# Side-chain swaps in a minibinder against elongation factor G

The target is elongation factor G (EF-G) from Bacteroidales, and the sequence used may represent a single domain. The site consists mostly of loops, with a few adjoining strand residues.

Target sequence: MGATHLDVYVDKIKLNNQSGTVCALNCRYKDGVDGEQKRTGATDSFPVGQNKTLDLNSLPELNELYNKGREVYVTAHVDVKAGKDDYADIWAKYKPNSEKGAEFTISGVINFTDVGFNGLID

Starting sequence of the 64-residue minibinder: DSKKGTEMVVALIERVQREHGTTDNDALSDELLAAVKKEFGVDLDDYELAVMLVPVKMWVAANQ

Structure prediction before any mutation:
Amino acid sequence: MGATHLDVYVDKIKLNNQSGTVCALNCRYKDGVDGEQKRTGATDSFPVGQNKTLDLNSLPELNELYNKGREVYVTAHVDVKAGKDDYADIWAKYKPNSEKGAEFTISGVINFTDVGFNGLID
Amino acid sequence: DSKKGTEMVVALIERVQREHGTTDNDALSDELLAAVKKEFGVDLDDYELAVMLVPVKMWVAANQ
């Protein structure tokens, strides 16, 4: 299954932790569909049953590319404290102050997680 | 696959329970930490074990 690139703009990423892990959320981003994938800094860690939202407007890595006129794709990257990191295969576009978010959920346990896309949120 | 992974973890926990004659996972914390490390190569601390047991408990309840 290849990655899916949505033609929608977001300025937030939200992660619900429904997994048996302690995780932290960061933004995985790239410059264009075929760009090198990079990561931002992460939120504080959080356990199952909690969620965090990463405000993309304040991230200099993303704004630098956006201000140069680049098409910046973003998705959820999940740092798993004890286990393998994971990330989603659904990408949205970054646009500052677009007032939409992309919502994701991590499920599973330890090295056997899945990061699913829930949809757009306000 | 997170569903298969959860099933593998449940089976491991049930094996440890059977080997020690109890279903009290709090009493088995050291044994469970050791079994997870041996089977999956993951070093959990007590807090991470407790977090992992949440979806395990939900899985068991949903299948019984």
């Amino acid at each position: 299954m290849g990655a899916t690139h949505l033609d929608v703009y977001v300025d937030k990423i939200k992660l619900n932790n429904q997994s048996g892990t302690v995780c932290a959320l960061n933004c995985r981003y790239k410059d264009g569909v075929d760009g090198e994938q990079k990561r931002t800094g992460a939120t504080d860690s959080f356990p199952v049953g909690q969620n965090k939202t990463l405000d993309l407007n304040s991230l200099p890595e993303l704004n630098e590319l956006y201000n140069k006129g680049r098409e910046v794709y973003v998705t959820a990257h999940v740092d798993v404290k004890a286990g393998k990191d994971d990330y989603a295969d659904i990408w949205a576009k970054y646009k500052p102050n677009s007032e939409k978010g992309a919502e994701f959920t991590i499920s599973g346990v330890i090295n056997f997680t899945d990061v699913g896309f829930n949809g757009l949120i306000d | 696959d997170s569903k298969k992974g959860t099933e593998m973890v449940v089976a491991l926990i049930e094996r440890v329970q059977r080997e020690h004659g109890t279903t009290d996972n709090d009493a088995l914390s050291d044994e469970l930490l050791a079994a997870v490390k041996k089977e999956f190569g993951v070093d959990l601390d007590d807090y991470e074990l407790a977090v992992m047991l949440v979806p395990v408990k939900m899985w068991v309840a949903a299948n019984q």

Initially, binder helix 3 lies against target Gly20 to Val22, Val48, Lys81, Val109 and Ile110. Helices 1 and 2 meet the target between Val109 and Thr113, and the loop before helix 3 touches target Ala82.

All complexes are modeled, so structures and binding outcomes alike are predictions, not measurements. Each candidate is made from, and compared with, the incumbent, the best design so far.

## Val54→Gln

Predicted affinity decreases with Val54→Gln in helix 3. Both side chains rest against target Val48, so the partner is unchanged, but a polar amide is probably a poorer match than valine for that hydrophobic surface.

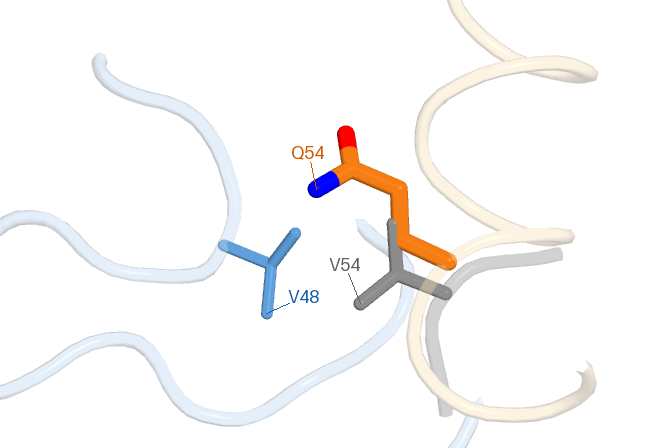
Val54→Gln beside target Val48, with the old side chain in gray, the new one in orange and the target in blue. In every panel, a dashed line is a polar contact in that particular model; only those that persist from model to model count as bonds in the text.

## Ser2→Gln

The calculation disfavors Ser2→Gln in helix 1. Serine touches target Thr113, whereas glutamine lies against Ser107 and Gly108 and hydrogen-bonds to the Ser107 backbone and side chain. Meanwhile, binder Phe40 loses target Ile110, and binder Met52 loses Val109 and Ile110. The lost hydrophobic packing may outweigh the new hydrogen bonds.

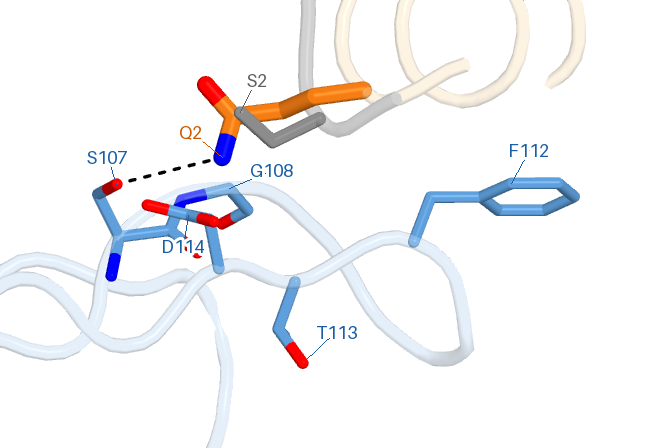
Ser2→Gln with target Ser107, Gly108 and Phe112 to Asp114.

## Asp1→Ser + Thr6→Val + Tyr47→Glu

The candidate carrying Asp1→Ser + Thr6→Val + Tyr47→Glu comes out behind in the prediction. At the binder's N terminus, Ser1 only grazes the target, while Val6 in helix 1 settles against target Gly108. In helix 3, Glu47 retains tyrosine's contact with target Val22 and adds a salt bridge to Lys81. Binder Ser2 also gains hydrogen bonds to target Asp114, but Met52 loses target Ile110. Removing the aromatic ring may be costly, although no swap is isolated here.

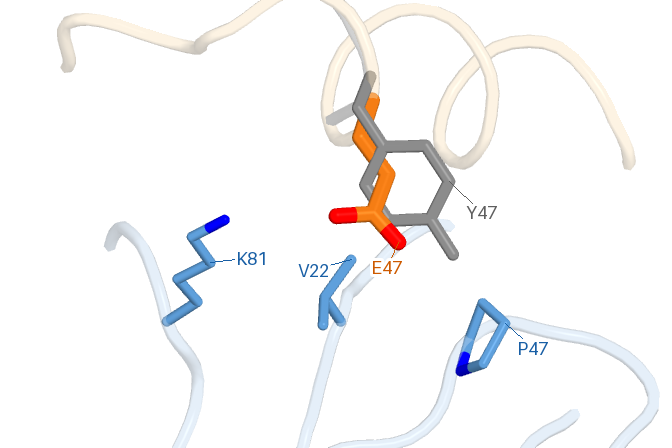
Tyr47→Glu with target Val22, Pro47 and Lys81.

## Phe40→Tyr

Phe40→Tyr in helix 2 leaves predicted affinity about the same. Either ring sits against target Ile110 and Phe112, and the added hydroxyl finds no hydrogen-bond partner on the target. The starting design remains the incumbent.

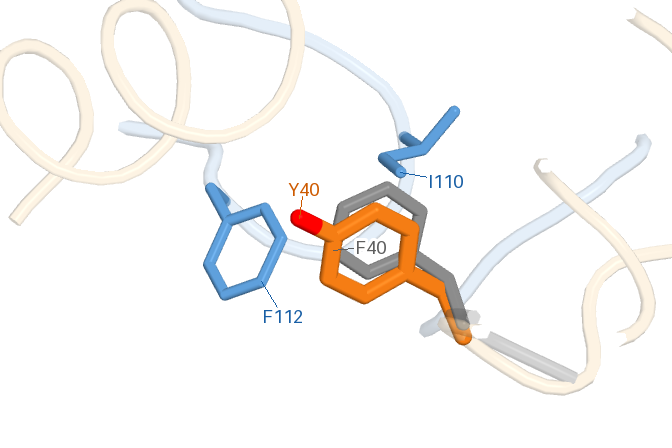
Phe40→Tyr with target Ile110 and Phe112.

## Pro55→Tyr

With Pro55→Tyr in helix 3, predicted affinity increases. Proline touches target Gly20 and Val109. Tyrosine keeps both, extends to Gln18, Ser19 and Gly108, and hydrogen-bonds to the Gly108 backbone. Glycine leaves the main chain accessible, which plausibly suits a flat ring with a polar tip, and replacing proline may also benefit the helix.

Elsewhere, binder Asp45 gains a salt bridge to target Lys81 and binder Glu48 a hydrogen bond to the target Ala82 backbone, while Met52 loses target Ile110. This candidate becomes the incumbent.

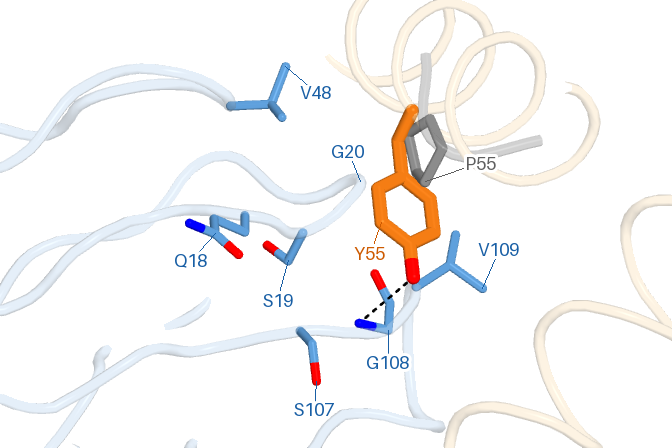
Pro55→Tyr with target Gln18 to Gly20, Val48 and Ser107 to Val109.

## Asp43→Tyr

Asp43→Tyr, in the loop before helix 3, is disfavored by the calculation. Neither residue does more than brush target Ala82, and binder Met8 gains contact with target Phe112. The contacts do not explain the decline.

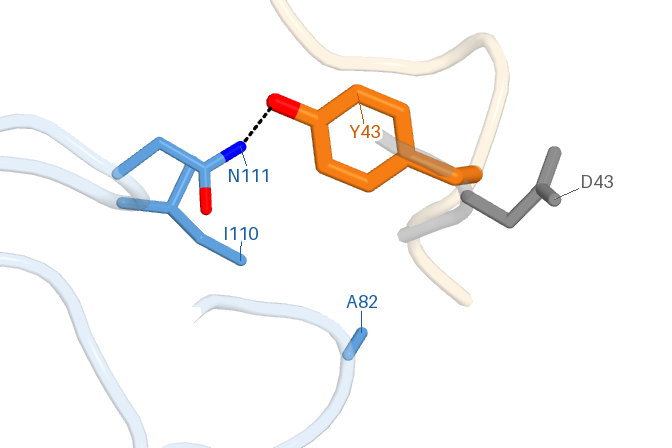
Asp43→Tyr with target Ala82, Ile110 and Asn111.

## Glu48→Lys + Val51→Leu + Tyr55→Leu

Predicted affinity decreases sharply for Glu48→Lys + Val51→Leu + Tyr55→Leu, all in helix 3. The candidate cannot be placed reliably on the target, so its contacts are unknown. In the incumbent, Glu48 meets target Val22, Lys81 and Ala82, Val51 nestles among target Gly20 to Val22, Pro47 and Val48, and Tyr55 bridges two target loops. Repulsion from Lys81, crowding at position 51 and loss of the tyrosine are possible causes that cannot be separated.

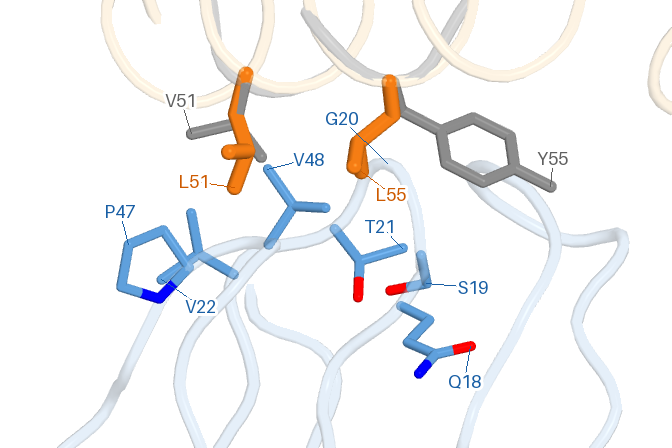
Tyr55→Leu and Val51→Leu superimposed on the earlier design's pose, with target Gln18 to Val22, Pro47 and Val48.

## Tyr47→Lys

Tyr47→Lys comes out far behind in the prediction. The binder's tyrosine lies against target Val22 and Pro47, whereas lysine makes no lasting contact. Binder Val54 also loses target Val48, although Ser2 gains a hydrogen bond to target Asp114. The ring probably helps seat helix 3 on this nonpolar patch in a way that a flexible, charged chain does not.

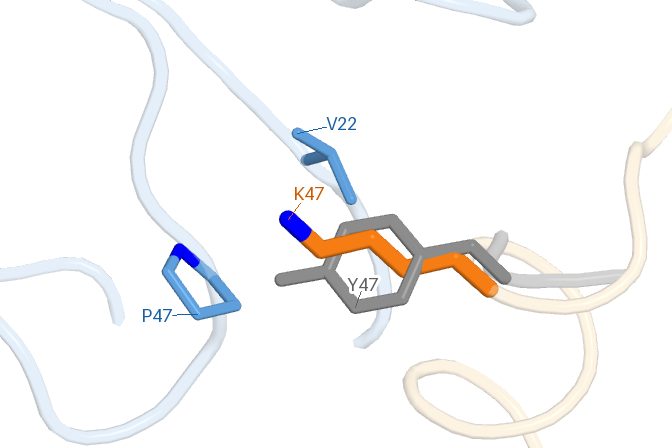
Tyr47→Lys with target Val22 and Pro47.

## Val9→Pro + Val42→His + Tyr47→Thr

The calculation strongly disfavors Val9→Pro + Val42→His + Tyr47→Thr. No dependable model of the complex emerges. In the incumbent, Val9 in helix 1 touches target Val109, loop residue Val42 touches target Ala82 and Ile110, and Tyr47 covers target Val22 and Pro47. Proline may disrupt the helix, histidine adds polarity and threonine has less reach, but their individual effects are unresolved.

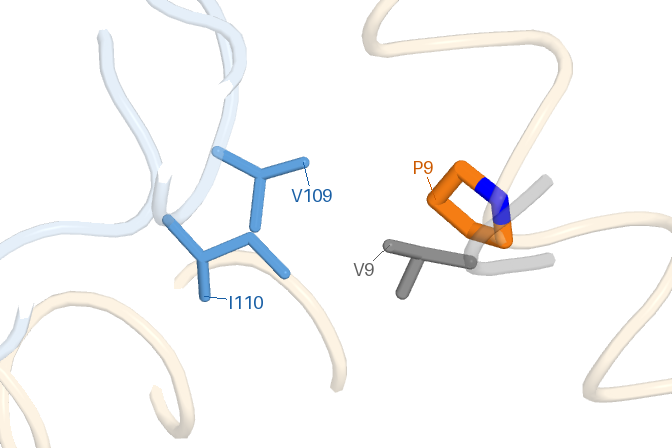
Val9→Pro superimposed on the earlier design's pose, with target Val109 and Ile110.

## Glu48→Leu

Glu48→Leu is roughly level with the incumbent in the prediction. Leucine preserves contact with target Val22 and Lys81 but lacks the hydrogen bond to Ala82. The binder's Asp45 salt bridge disappears, as does contact between Val51 and target Val48, while Ser2 gains hydrogen bonds to target Asp114. These changes may offset one another, and the swap is not kept.

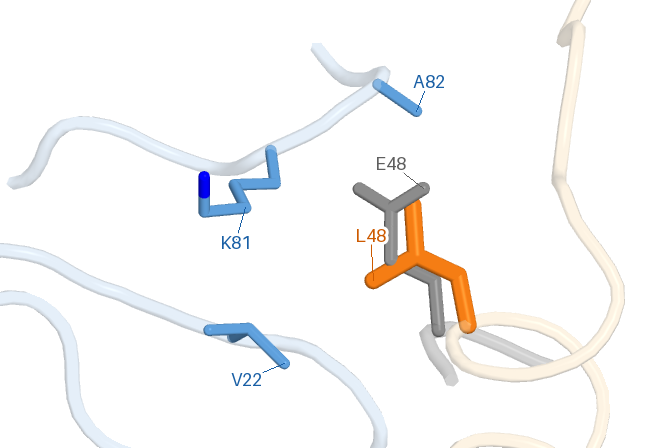
Glu48→Leu with target Val22, Lys81 and Ala82.

## Val51→Asn

Val51→Asn is favored by the calculation. Like valine, asparagine fits against target Val22, Pro47 and Val48, but it exchanges packing at Gly20 and Thr21 for hydrogen bonds to the backbones of Thr21 and Val48. Binder Met52 also regains target Ile110. A small amide appears to satisfy main-chain groups within an otherwise nonpolar patch. Asn51 joins Tyr55 in the incumbent.

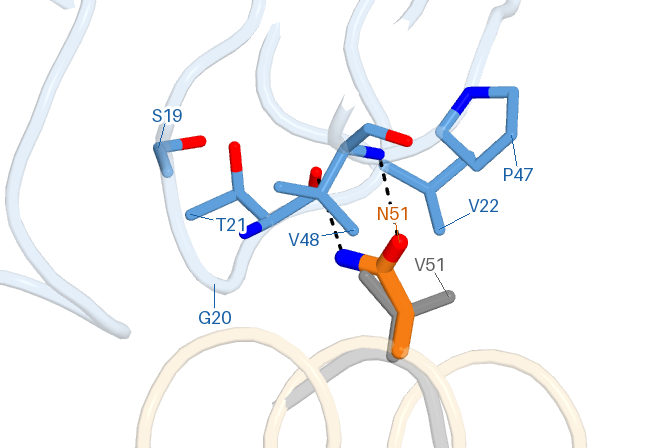
Val51→Asn with target Ser19 to Val22, Pro47 and Val48.

## Met58→Lys

Predicted affinity is essentially unchanged by Met58→Lys, farther along helix 3. Neither side chain engages the target persistently, which is consistent with the neutral result. The incumbent keeps methionine.

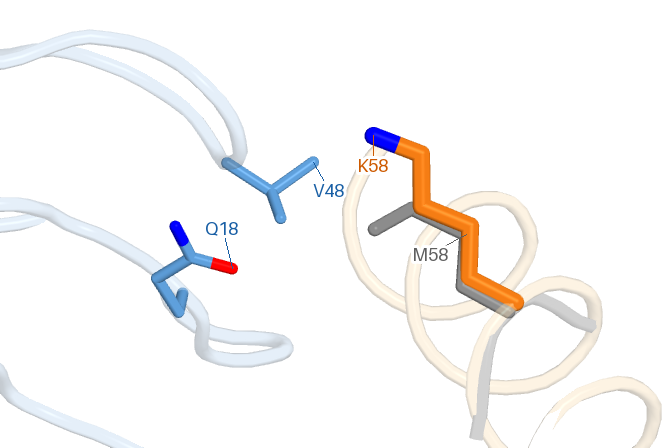
Met58→Lys with target Gln18 and Val48.

## Glu48→Asp

Glu48→Asp comes out ahead in the prediction. The shorter side chain stays against target Lys81 and Ala82 and forms a salt bridge with Lys81. It gives up target Val22 and the hydrogen bond to Ala82, and binder Met52 again loses target Ile110. Because the charge is unchanged, better placement of the carboxylate is the likely advantage. Asp48 is carried forward.

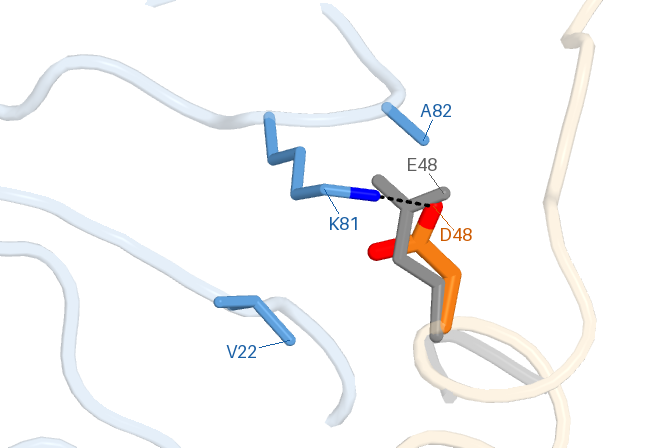
Glu48→Asp with target Val22, Lys81 and Ala82.

## Val9→Phe

Val9→Phe decreases predicted affinity. The ring, like valine, contacts only target Val109. Binder Thr6, Leu44 and Asn51 pick up contacts, but Phe40 loses target Ile110 and Asp48 loses target Ala82. The extra bulk may shift the interface away from a better fit.

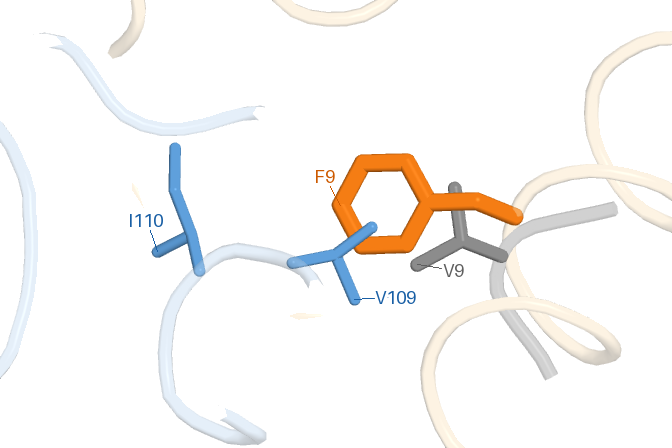
Val9→Phe with target Val109 and Ile110.

## Tyr55→Arg

Tyr55→Arg is heavily disfavored by the calculation. Arginine still reaches target Gln18 to Gly20 and Val109, and it hydrogen-bonds to the Gln18 backbone. However, both the packing and the hydrogen bond at target Gly108 vanish, and binder Asn51 loses its bond to target Thr21. This suggests that tyrosine both links the two target loops and helps keep Asn51 in position.

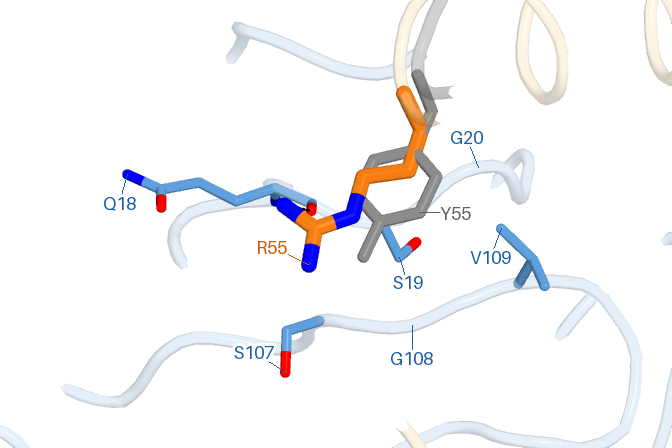
Tyr55→Arg with target Gln18 to Gly20 and Ser107 to Val109.

## Asp1→Ser + Leu44→Met + Trp59→Tyr

Predicted affinity increases with Asp1→Ser + Leu44→Met + Trp59→Tyr. In the binder loop, Met44 rests against target Ala82, whereas leucine only skims Ala82 and Ile110. Position 1 remains marginal at target Phe112, and position 59 in helix 3 has no persistent contact before or after. Met44 offers the most visible explanation, but no candidate tests it alone. All three swaps are retained.

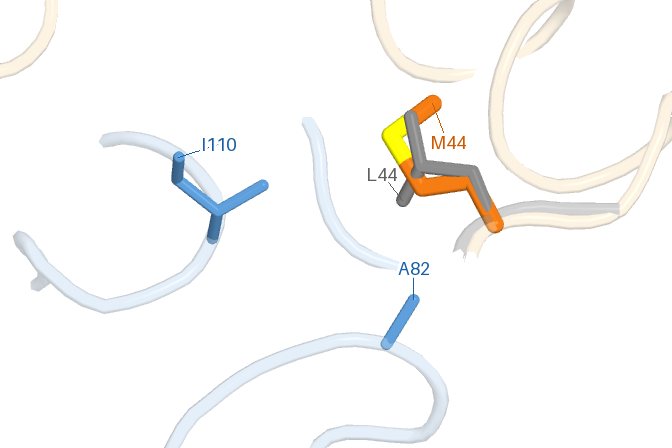
Leu44→Met with target Ala82 and Ile110.

## The resulting design and the target's preferences

The best design overall carries Asp1→Ser + Leu44→Met + Glu48→Asp + Val51→Asn + Pro55→Tyr + Trp59→Tyr. It comes out far ahead of the starting design in the prediction, and its interface is modeled with confidence.

Final sequence: SSKKGTEMVVALIERVQREHGTTDNDALSDELLAAVKKEFGVDMDDYDLANMLVYVKMYVAANQ

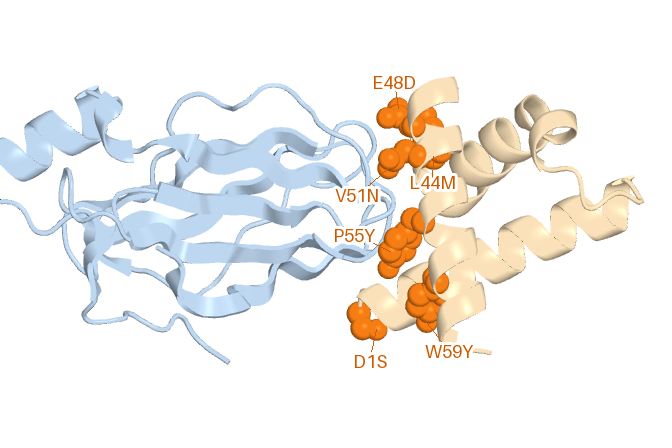
The whole final complex, with the target in pale blue, the binder in pale orange and side chains that differ from the start as orange spheres.

The predictions favor an interface carried by binder helix 3, with side chains that reach the backbone of the target's loops. Tyrosine at position 55 spans two loops and bonds to target Gly108, and asparagine at 51 bonds to target Thr21 and Val48. A short acid at binder position 48 joins Asp45 in pairing with target Lys81. Around these polar contacts, the calculation prefers an aromatic ring at 47 against target Val22 and a small hydrophobic residue at 54 against target Val48.

Nonpolar support comes from binder Val9, Phe40, Val42, Met44 and Met52, which together cover target Ala82, Val109, Ile110 and Phe112. Tyrosine at 40 and lysine at 58 are tolerated without predicted benefit.

The predictions argue against lysine at binder position 47 and arginine at 55 in particular, and also against glutamine at 2 or 54, phenylalanine at 9 and tyrosine at 43. An added hydrogen bond or salt bridge is not sufficient in itself, and appears to help when the surrounding fit is largely preserved.